Biochemist: How does an antibody grip a patch where glycines offer no side chains and both kinds of charge lie nearby? That is the problem on the S4 RNA-binding domain of Bartonella quintana tyrosine--tRNA ligase.

The target sequence is: AGLLALLVQAGLAKSNSEARRHIQGGGIRVNDQIIEDETCLILEEDINAQGIIKLSFGKKKHVLIKPL

The starting antibody Fv is: VH: QITLKESGPTLVKPTQTLTLTCTVSGFSLTDYNVHWIRQPPGKALEWLGVILQRGRKYYNAAFMSRLTITKDNSKNQVVLTMNNMDPVDTATYYCARDIDTIFYFDYWGQGTLVTVSS VL: DIQMTQSPSSLSASVGDRVTITCKASQDIDDMLAWYQQKPGKAPKLLIYDASTRFTGVPDRFSGSGYGTDFTFTISSLQPEDIATYFCQQAMDNPPTFGQGTKLEIK

Backbone model:
């Protein structure tokens, strides 16, 4: 899935435009790694050892995604 | 205590290159973005550009051909270089920090007036 | 670039008055708008961000509202120390852009 859509779905942005803005500001991390590519895809290999994908906006907002 | 302070020349001749240094304290350049913003006398603020936590840069397209922003994380310094200065570039130049990666500017330097004249 | 248009360009009011300044964006910016106070010879101070959230330490007489393109900044009871120029700024898109400012004077 695309990173922009996941950020909106996770509630870390209100829209794709806002999600893009967050990436451009350097505020988005996936599994604690800063992502600067707006076209990034999140794949099965991004699932960590706990079966979770961690999304972050800034230093304080974090969402854990548990794929089925 | 969070502080930013601009330093550099206050008088520049037309066509010369301006170099300003922003020295920061109370936060790490690896954790926060730093922006350059100027204000011509009596006019609105103009955003010049930003250097992000990991060194990626964005510039205002209106100035992009003349601007370079660099930083040295260990010295707590962000440097603005602006080529080919013109009298219309006379302004107070500020460096500023944003709130947690959203471009709202929560802390500003005191600013330095740079005059461009013969 | 997104243009930010403020009105009025200047205004004069008495201590205790309610003061309202407006800002209009040339395109939809959701709630991604800030208000700043700037006193002569000083750097701007952030007052409001996300259209309505007061920055730390800002007195509650300062407030903001709006969504989309039309935004309002209010001082509920003007104080003598509020003499300043007030600016809006959009954070939706690069470059961030600022309004021309509203100069507030006290009678």
């Amino acid at each position: 899935a695309g990173l922009l859509a996941l950020l909106v779905q996770a509630g870390l942005a209100k829209s794709n435009s806002e999600a893009r803005r967050h990436i451009q500001g350097g505020g988005i991390r996936v599994n604690d790694q800063i992502i600067e590519d707006e076209t990034c895809l999140i794949l099965e290999e991004d699932i960590n050892a706990q079966g979770i994908i961690k999304l972050s906006f800034g230093k304080k907002k974090h969402v854990l995604i548990k794929p089925l | 205590q969070i502080t930013l302070k601009e330093s550099g020349p206050t008088l520049v001749k037309p066509t010369q290159t301006l170099t300003l240094t922003c020295t920061v304290s109370g936060f790490s350049l690896t954790d926060y973005n730093v922006h350059w913003i100027r204000q011509p006398p009596g006019k609105a603020l103009e955003w010049l550009g930003v250097i992000l936590q990991r060194g990626r840069k964005y510039y205002n397209a209106a100035f992009m051909s003349r601007l370079t922003i660099t930083k040295d994380n260990s010295k707590n310094q962000v440097v603005l270089t602006m080529n080919n200065m013109d009298p219309v570039d006379t302004a107070t130049y500020y460096c500023a920090r944003d709130i947690d990666t959203i471009f709202y500017f929560d802390y500003w330097g005191q600013g330095t007036l740079v005059t461009v004249s013969s | 670039d997104i243009q930010m248009t403020q009105s009025p360009s200047s205004l004069s009011a008495s201590v205790g008055d309610r003061v309202t300044i407006t800002c209009k964006a040339s395109q939809d910016i959701d709630d991604m708008l800030a208000w700043y106070q700037q006193k002569p010879g000083k750097a701007p101070k952030l007052l409001i961000y996300d259209a309505s959230t007061r920055f730390t330490g800002v007195p509650d007489r300062f407030s903001g509202s709006g969504y989309g393109t039309d935004f309002t900044f209010t001082i509920s009871s003007l104080q003598p120390e509020d003499i300043a120029t007030y600016f809006c700024q959009q954070a939706m898109d690069n470059p961030p852009t600022f309004g021309q400012g509203t100069k507030l004077e006290i009678k």

Structural biologist: All structures and effects here are computed, not measured, with each outcome resting on a model's assessment of the interface. Numbering is sequential along each chain. Binder residues carry VH or VL, and the rest are the target's.

Biochemist: What does VH Q53Y do in CDR-H2?

Structural biologist: It ranks worse than the start, which remains the running best. VH Gln53 hydrogen-bonds to the Gly26 backbone. Tyrosine may be too bulky to do the same, but the variant cannot be placed reliably, so that is a guess.

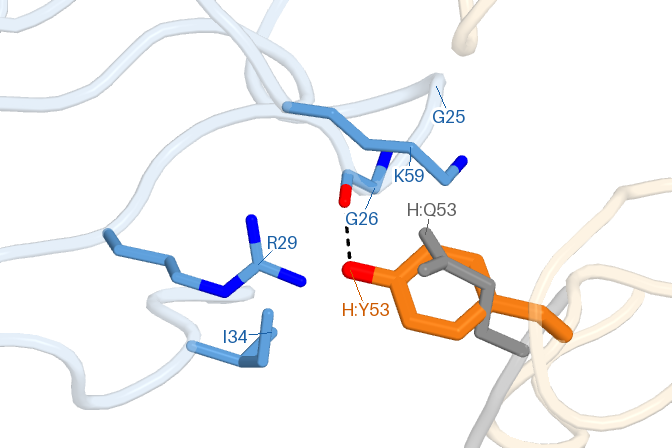
VH Q53Y is shown with the old side chain gray, the new one orange, and target residues including Gly26 and Ile34 blue. These views use one predicted model apiece and draw its polar contacts as dashes; the text goes by what most predictions agree on, which may be fewer bonds.

Biochemist: What about VH T101Y in CDR-H3 with VL D30E in CDR-L1?

Structural biologist: Predicted affinity increases, making this the running best. VH Thr101 lies against Gly25, Gly26 and Gly27; tyrosine covers these and reaches Phe57 and Gly58. Glycines leave backbone exposed, which can suit a flat ring. VL Asp30 sits near the like charge of Glu18, whereas the longer glutamate hydrogen-bonds to Ser15 and Ser17. Either substitution could contribute.

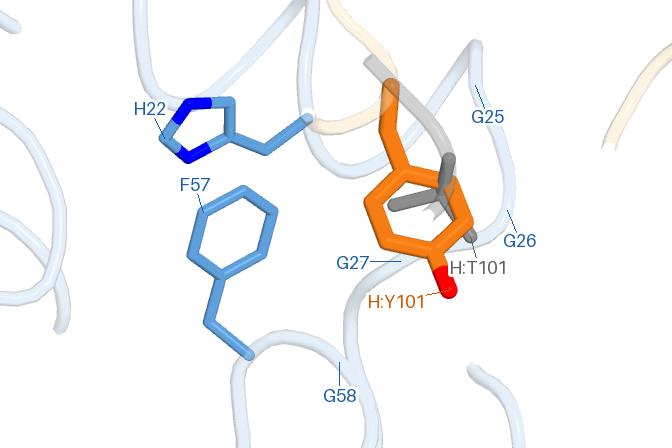
VH T101Y is shown with Gly25, Gly26, Gly27, Phe57 and Gly58.

Biochemist: And VL E30H?

Structural biologist: It ranks about the same, so VL Glu30 stays. Histidine exchanges the serine hydrogen bonds for a bond to Glu18, plausibly an even trade, though contacts also shift elsewhere.

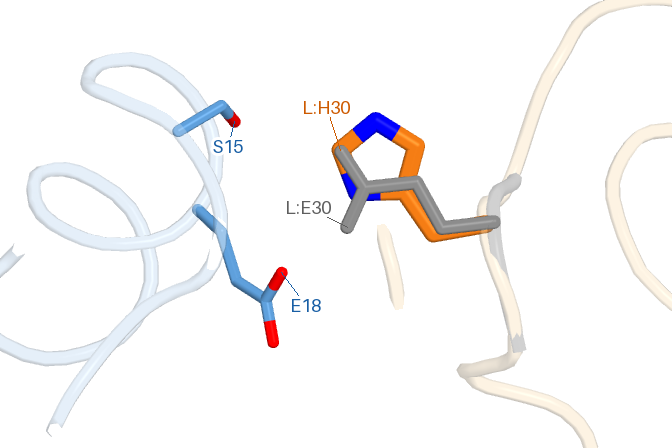
VL E30H appears near Ser15 and Glu18, with the old binder overlaid on the new pose.

Biochemist: How do VH F103N and VL M32S fare together?

Structural biologist: Computed binding goes down sharply, and neither is kept. In the running best, VH Phe103 rests against Arg21 and Gly25, and VL Met32 against Ser17 and Glu18. Smaller polar side chains probably forfeit that packing, but the new pose is uncertain and their effects cannot be separated.

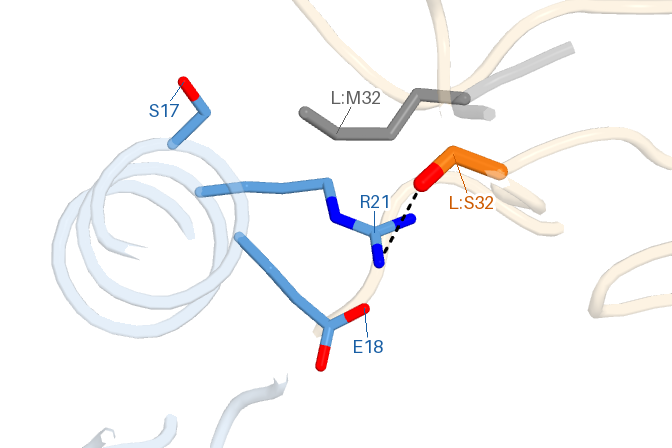
VL M32S is drawn with Ser17, Glu18 and Arg21.

Biochemist: What happens with VH R54T in CDR-H2?

Structural biologist: The predicted effect is positive, and the running best takes it up. Both side chains touch Ile34, so the contacts do not explain the gain. Perhaps a short, neutral residue suits that hydrophobic neighbor better than a flexible, charged one.

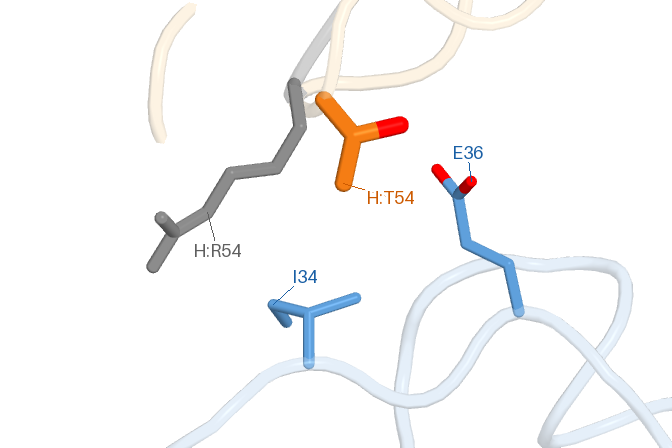
VH R54T is shown beside Ile34 and Glu36.

Biochemist: Suppose VH D31T in CDR-H1 accompanies VH Y101T?

Structural biologist: That variant ranks worse and is set aside. VH Asp31 forms a salt bridge with Lys59, which threonine hardly reaches. VH Thr101 gains a hydrogen bond to His22 but lacks the ring's contacts with Gly26, Phe57 and Gly58. Either loss could matter.

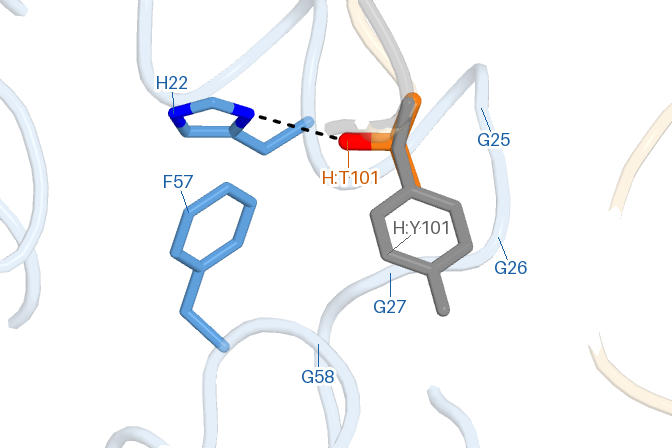
VH Y101T appears with His22, Gly25 to Gly27, Phe57 and Gly58.

Biochemist: What does VL D31E do in CDR-L1?

Structural biologist: Predicted affinity is essentially unchanged, so the aspartate stays. Either acid forms a salt bridge with Lys14 while lying close to Glu18. The extra length apparently leaves attraction and repulsion in a similar balance.

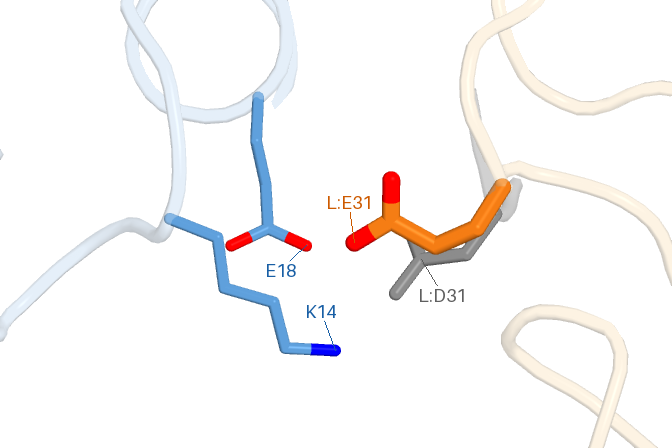
VL D31E is drawn with Lys14 and Glu18.

Biochemist: And VH Q53F and Y58R combined with VL E30D and M92A?

Structural biologist: The predicted effect is strongly negative, and all are dropped. VH Phe53 meets Gly26 and Ile34 but cannot supply glutamine's hydrogen bond. VH Arg58 preserves tyrosine's contacts with Gln24. VL Asp30 falls short of bonding to Ser15 and Ser17. In CDR-L3, VL Ala92 loses methionine's packing against Ser17 and its backbone hydrogen bonds to Arg20 and Arg21. No single loss can take the blame.

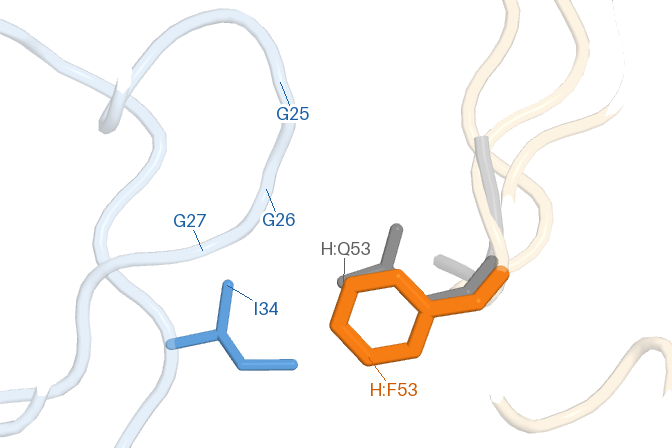
VH Q53F is shown with Gly25 to Gly27 and Ile34.

Biochemist: What about VH I102R in CDR-H3?

Structural biologist: Computed binding goes up, giving a new running best. Isoleucine touches His22 here, while arginine also reaches Phe57, and neighboring VH Phe103 gains packing against Arg21 and Gly25. Arginine's long chain and flat charged end often suit aromatic partners, which may outweigh the loss of the salt bridge between VL Asp50 and Lys14.

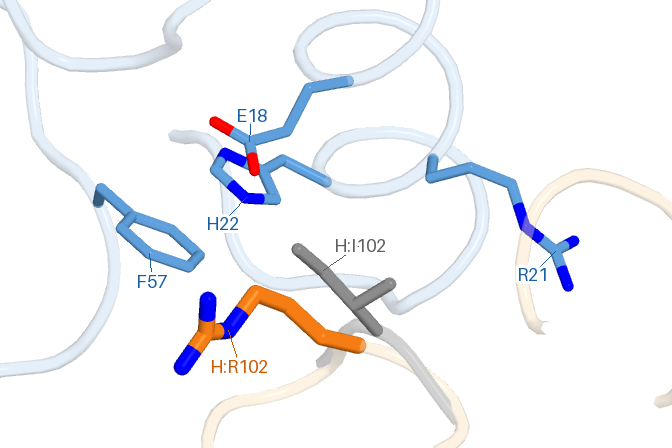
VH I102R appears with Glu18, Arg21, His22 and Phe57.

Biochemist: How does VH Y101T fare alone?

Structural biologist: Predicted affinity decreases, so tyrosine stays. Threonine still touches Gly25 and Gly27 but gives up Gly26, Phe57 and Gly58. This isolates the tyrosine's contribution, which probably comes from its broad coverage.

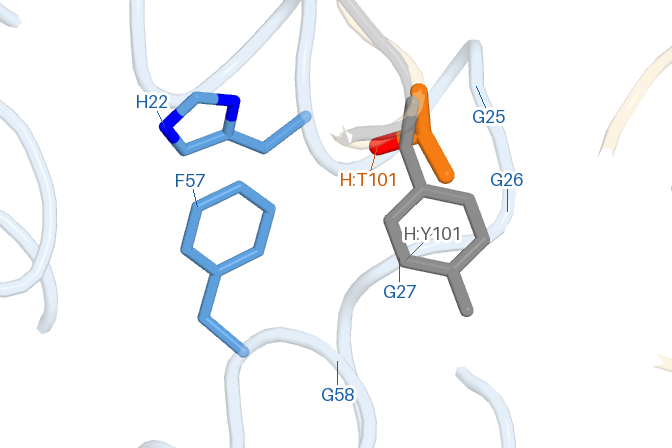
VH Y101T is drawn against Gly25 to Gly27, Phe57 and Gly58.

Biochemist: What follows from VH Q53H and I99L with VL D31E and M92F?

Structural biologist: The variant ranks better, and all four enter the running best. VH His53 keeps the hydrogen bond to the Gly26 backbone and adds packing there. VH Leu99, like the isoleucine before it, makes no consistent target contact. VL Glu31 retains the Lys14 salt bridge, and VL Phe92 retains the contacts with Ser17 and Arg21. Histidine's packing is a possible cause, but no variant isolates it.

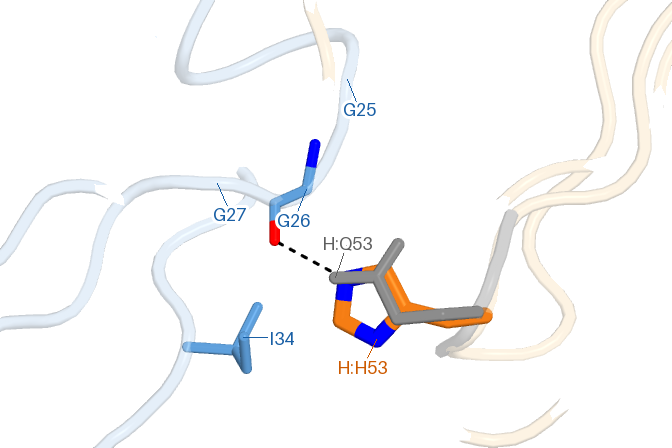
VH Q53H is shown with Gly25 to Gly27 and Ile34.

Biochemist: And VH Y101G and R102I with VL E31H and A91S?

Structural biologist: Computed binding goes down steeply, so none is kept. VH Gly101 only grazes Arg21 and Gly25, and VL His31 replaces the Lys14 salt bridge with packing and a hydrogen bond to Glu18. VH Ile102 still meets Phe57, and VL Ser91 keeps its backbone bond to Arg21. The missing ring is a suspect, though the substitutions are confounded.

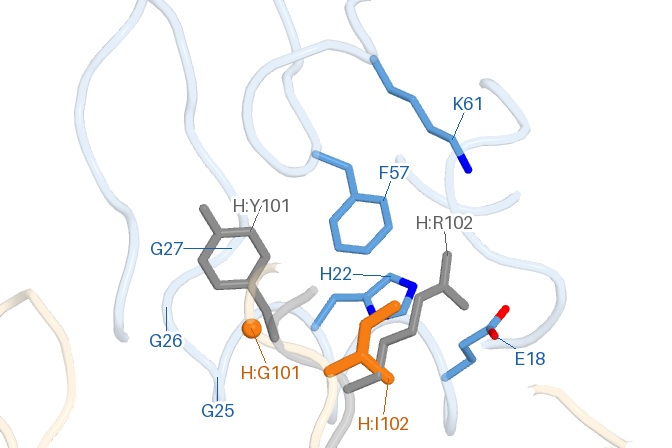
VH Y101G and R102I appear with His22, Gly25 to Gly27, Phe57 and Lys61.

Biochemist: What does VL A91Q do in CDR-L3?

Structural biologist: The predicted effect is neutral, and alanine stays. This position hydrogen-bonds to Arg21 through its own backbone, which presumably explains why alanine, serine and glutamine all keep the bond.

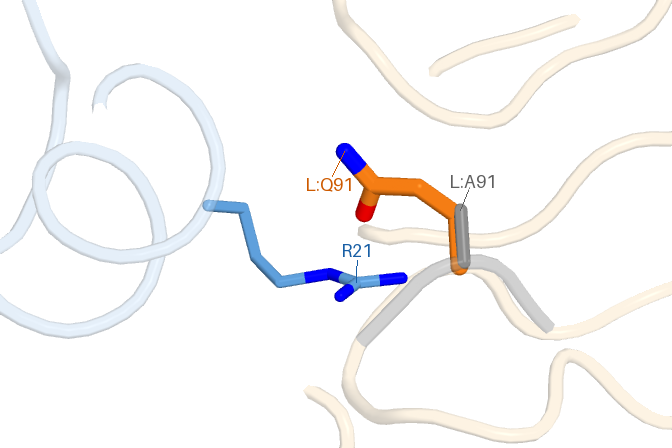
VL A91Q is drawn beside Arg21.

Biochemist: What about VH Y101G by itself?

Structural biologist: It ranks far worse and is discarded. Packing across Gly25, Gly27, Phe57 and Gly58 all but vanishes. VH Phe103 also loses Gly25, and VL Phe92 its bond to Arg21, suggesting that the ring helps seat the surrounding interface.

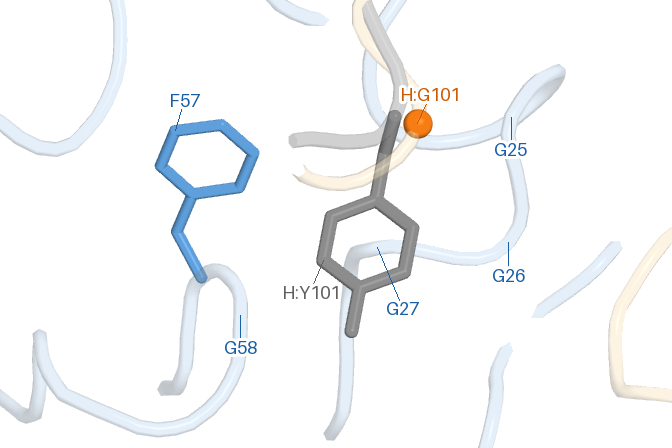
VH Y101G is shown with Gly25 to Gly27, Phe57 and Gly58.

Biochemist: And VH Y101F?

Structural biologist: Computed binding holds about level, so tyrosine is retained. Phenylalanine covers the same surface and touches Gly26 too. The ring therefore seems to matter much more than the hydroxyl.

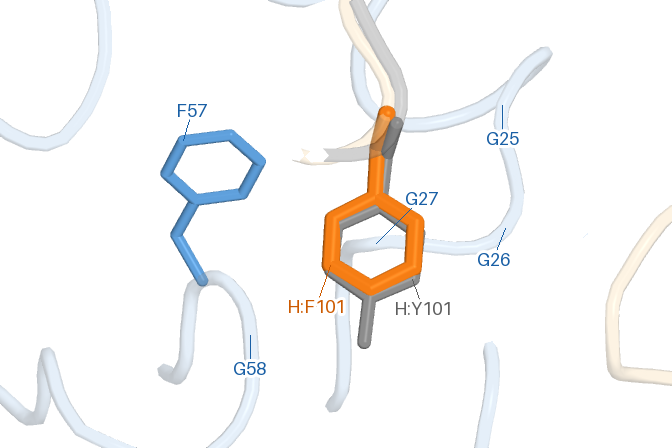
VH Y101F appears with Gly25 to Gly27, Phe57 and Gly58.

Biochemist: How does VL F92Y compare?

Structural biologist: It ranks about equally, leaving phenylalanine in place. Tyrosine keeps the Ser17 packing and the backbone bond to Arg21, and adds a hydrogen bond to Ser17. That bond may merely repay the cost of taking polar groups out of water.

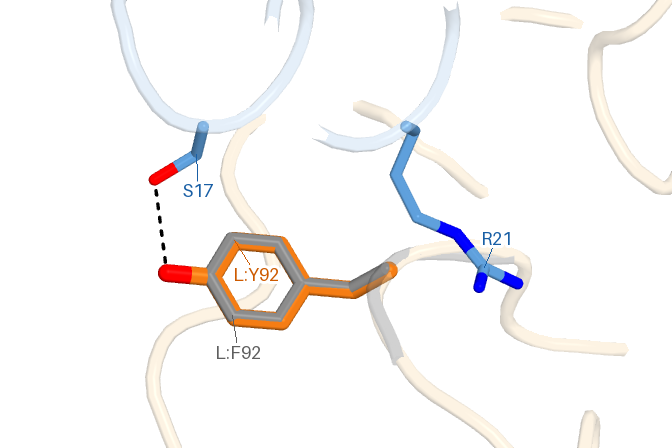
VL F92Y is drawn with Ser17 and Arg21.

Biochemist: Which design is best overall?

Structural biologist: The one carrying VH Q53H, R54T, I99L, T101Y and I102R with VL D30E, D31E and M92F. It ranks far better than the start, and its interface is predicted with confidence.

Its sequence is: VH: QITLKESGPTLVKPTQTLTLTCTVSGFSLTDYNVHWIRQPPGKALEWLGVILHTGRKYYNAAFMSRLTITKDNSKNQVVLTMNNMDPVDTATYYCARDLDYRFYFDYWGQGTLVTVSS VL: DIQMTQSPSSLSASVGDRVTITCKASQDIEEMLAWYQQKPGKAPKLLIYDASTRFTGVPDRFSGSGYGTDFTFTISSLQPEDIATYFCQQAFDNPPTFGQGTKLEIK

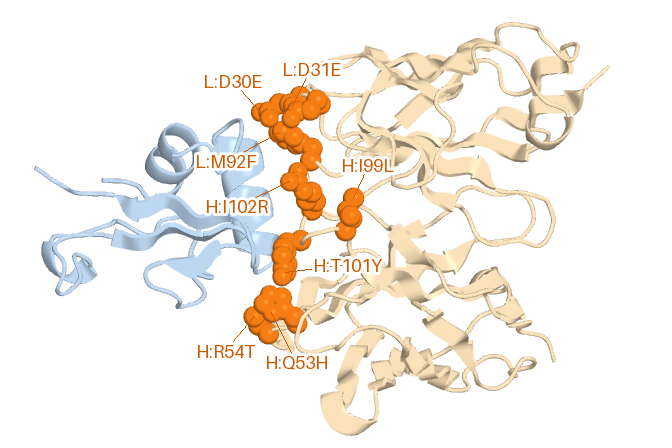
The whole complex shows the target in pale blue and the binder in pale orange, with side chains that differ from the start as orange spheres.

Biochemist: So what does this target want from a binder?

Structural biologist: The predictions most clearly favor an aromatic ring at VH 101, tyrosine or phenylalanine, spanning the glycine patch and Phe57. They also prefer arginine to isoleucine at VH 102, and threonine to arginine at VH 54. Less directly, they favor a hydrogen-bonding side chain at VH 53 for the Gly26 backbone, acids at VH 31 and VL 31 for Lys59 and Lys14, and a polar residue with enough reach at VL 30. Substantial packing side chains appear useful at VH 103, VL 32 and VL 92, although shrinking them is seen only in combinations. VL 91 binds through its backbone and tolerates change. The predictions argue against small residues at VH 101 and, more tentatively, against tyrosine or phenylalanine at VH 53.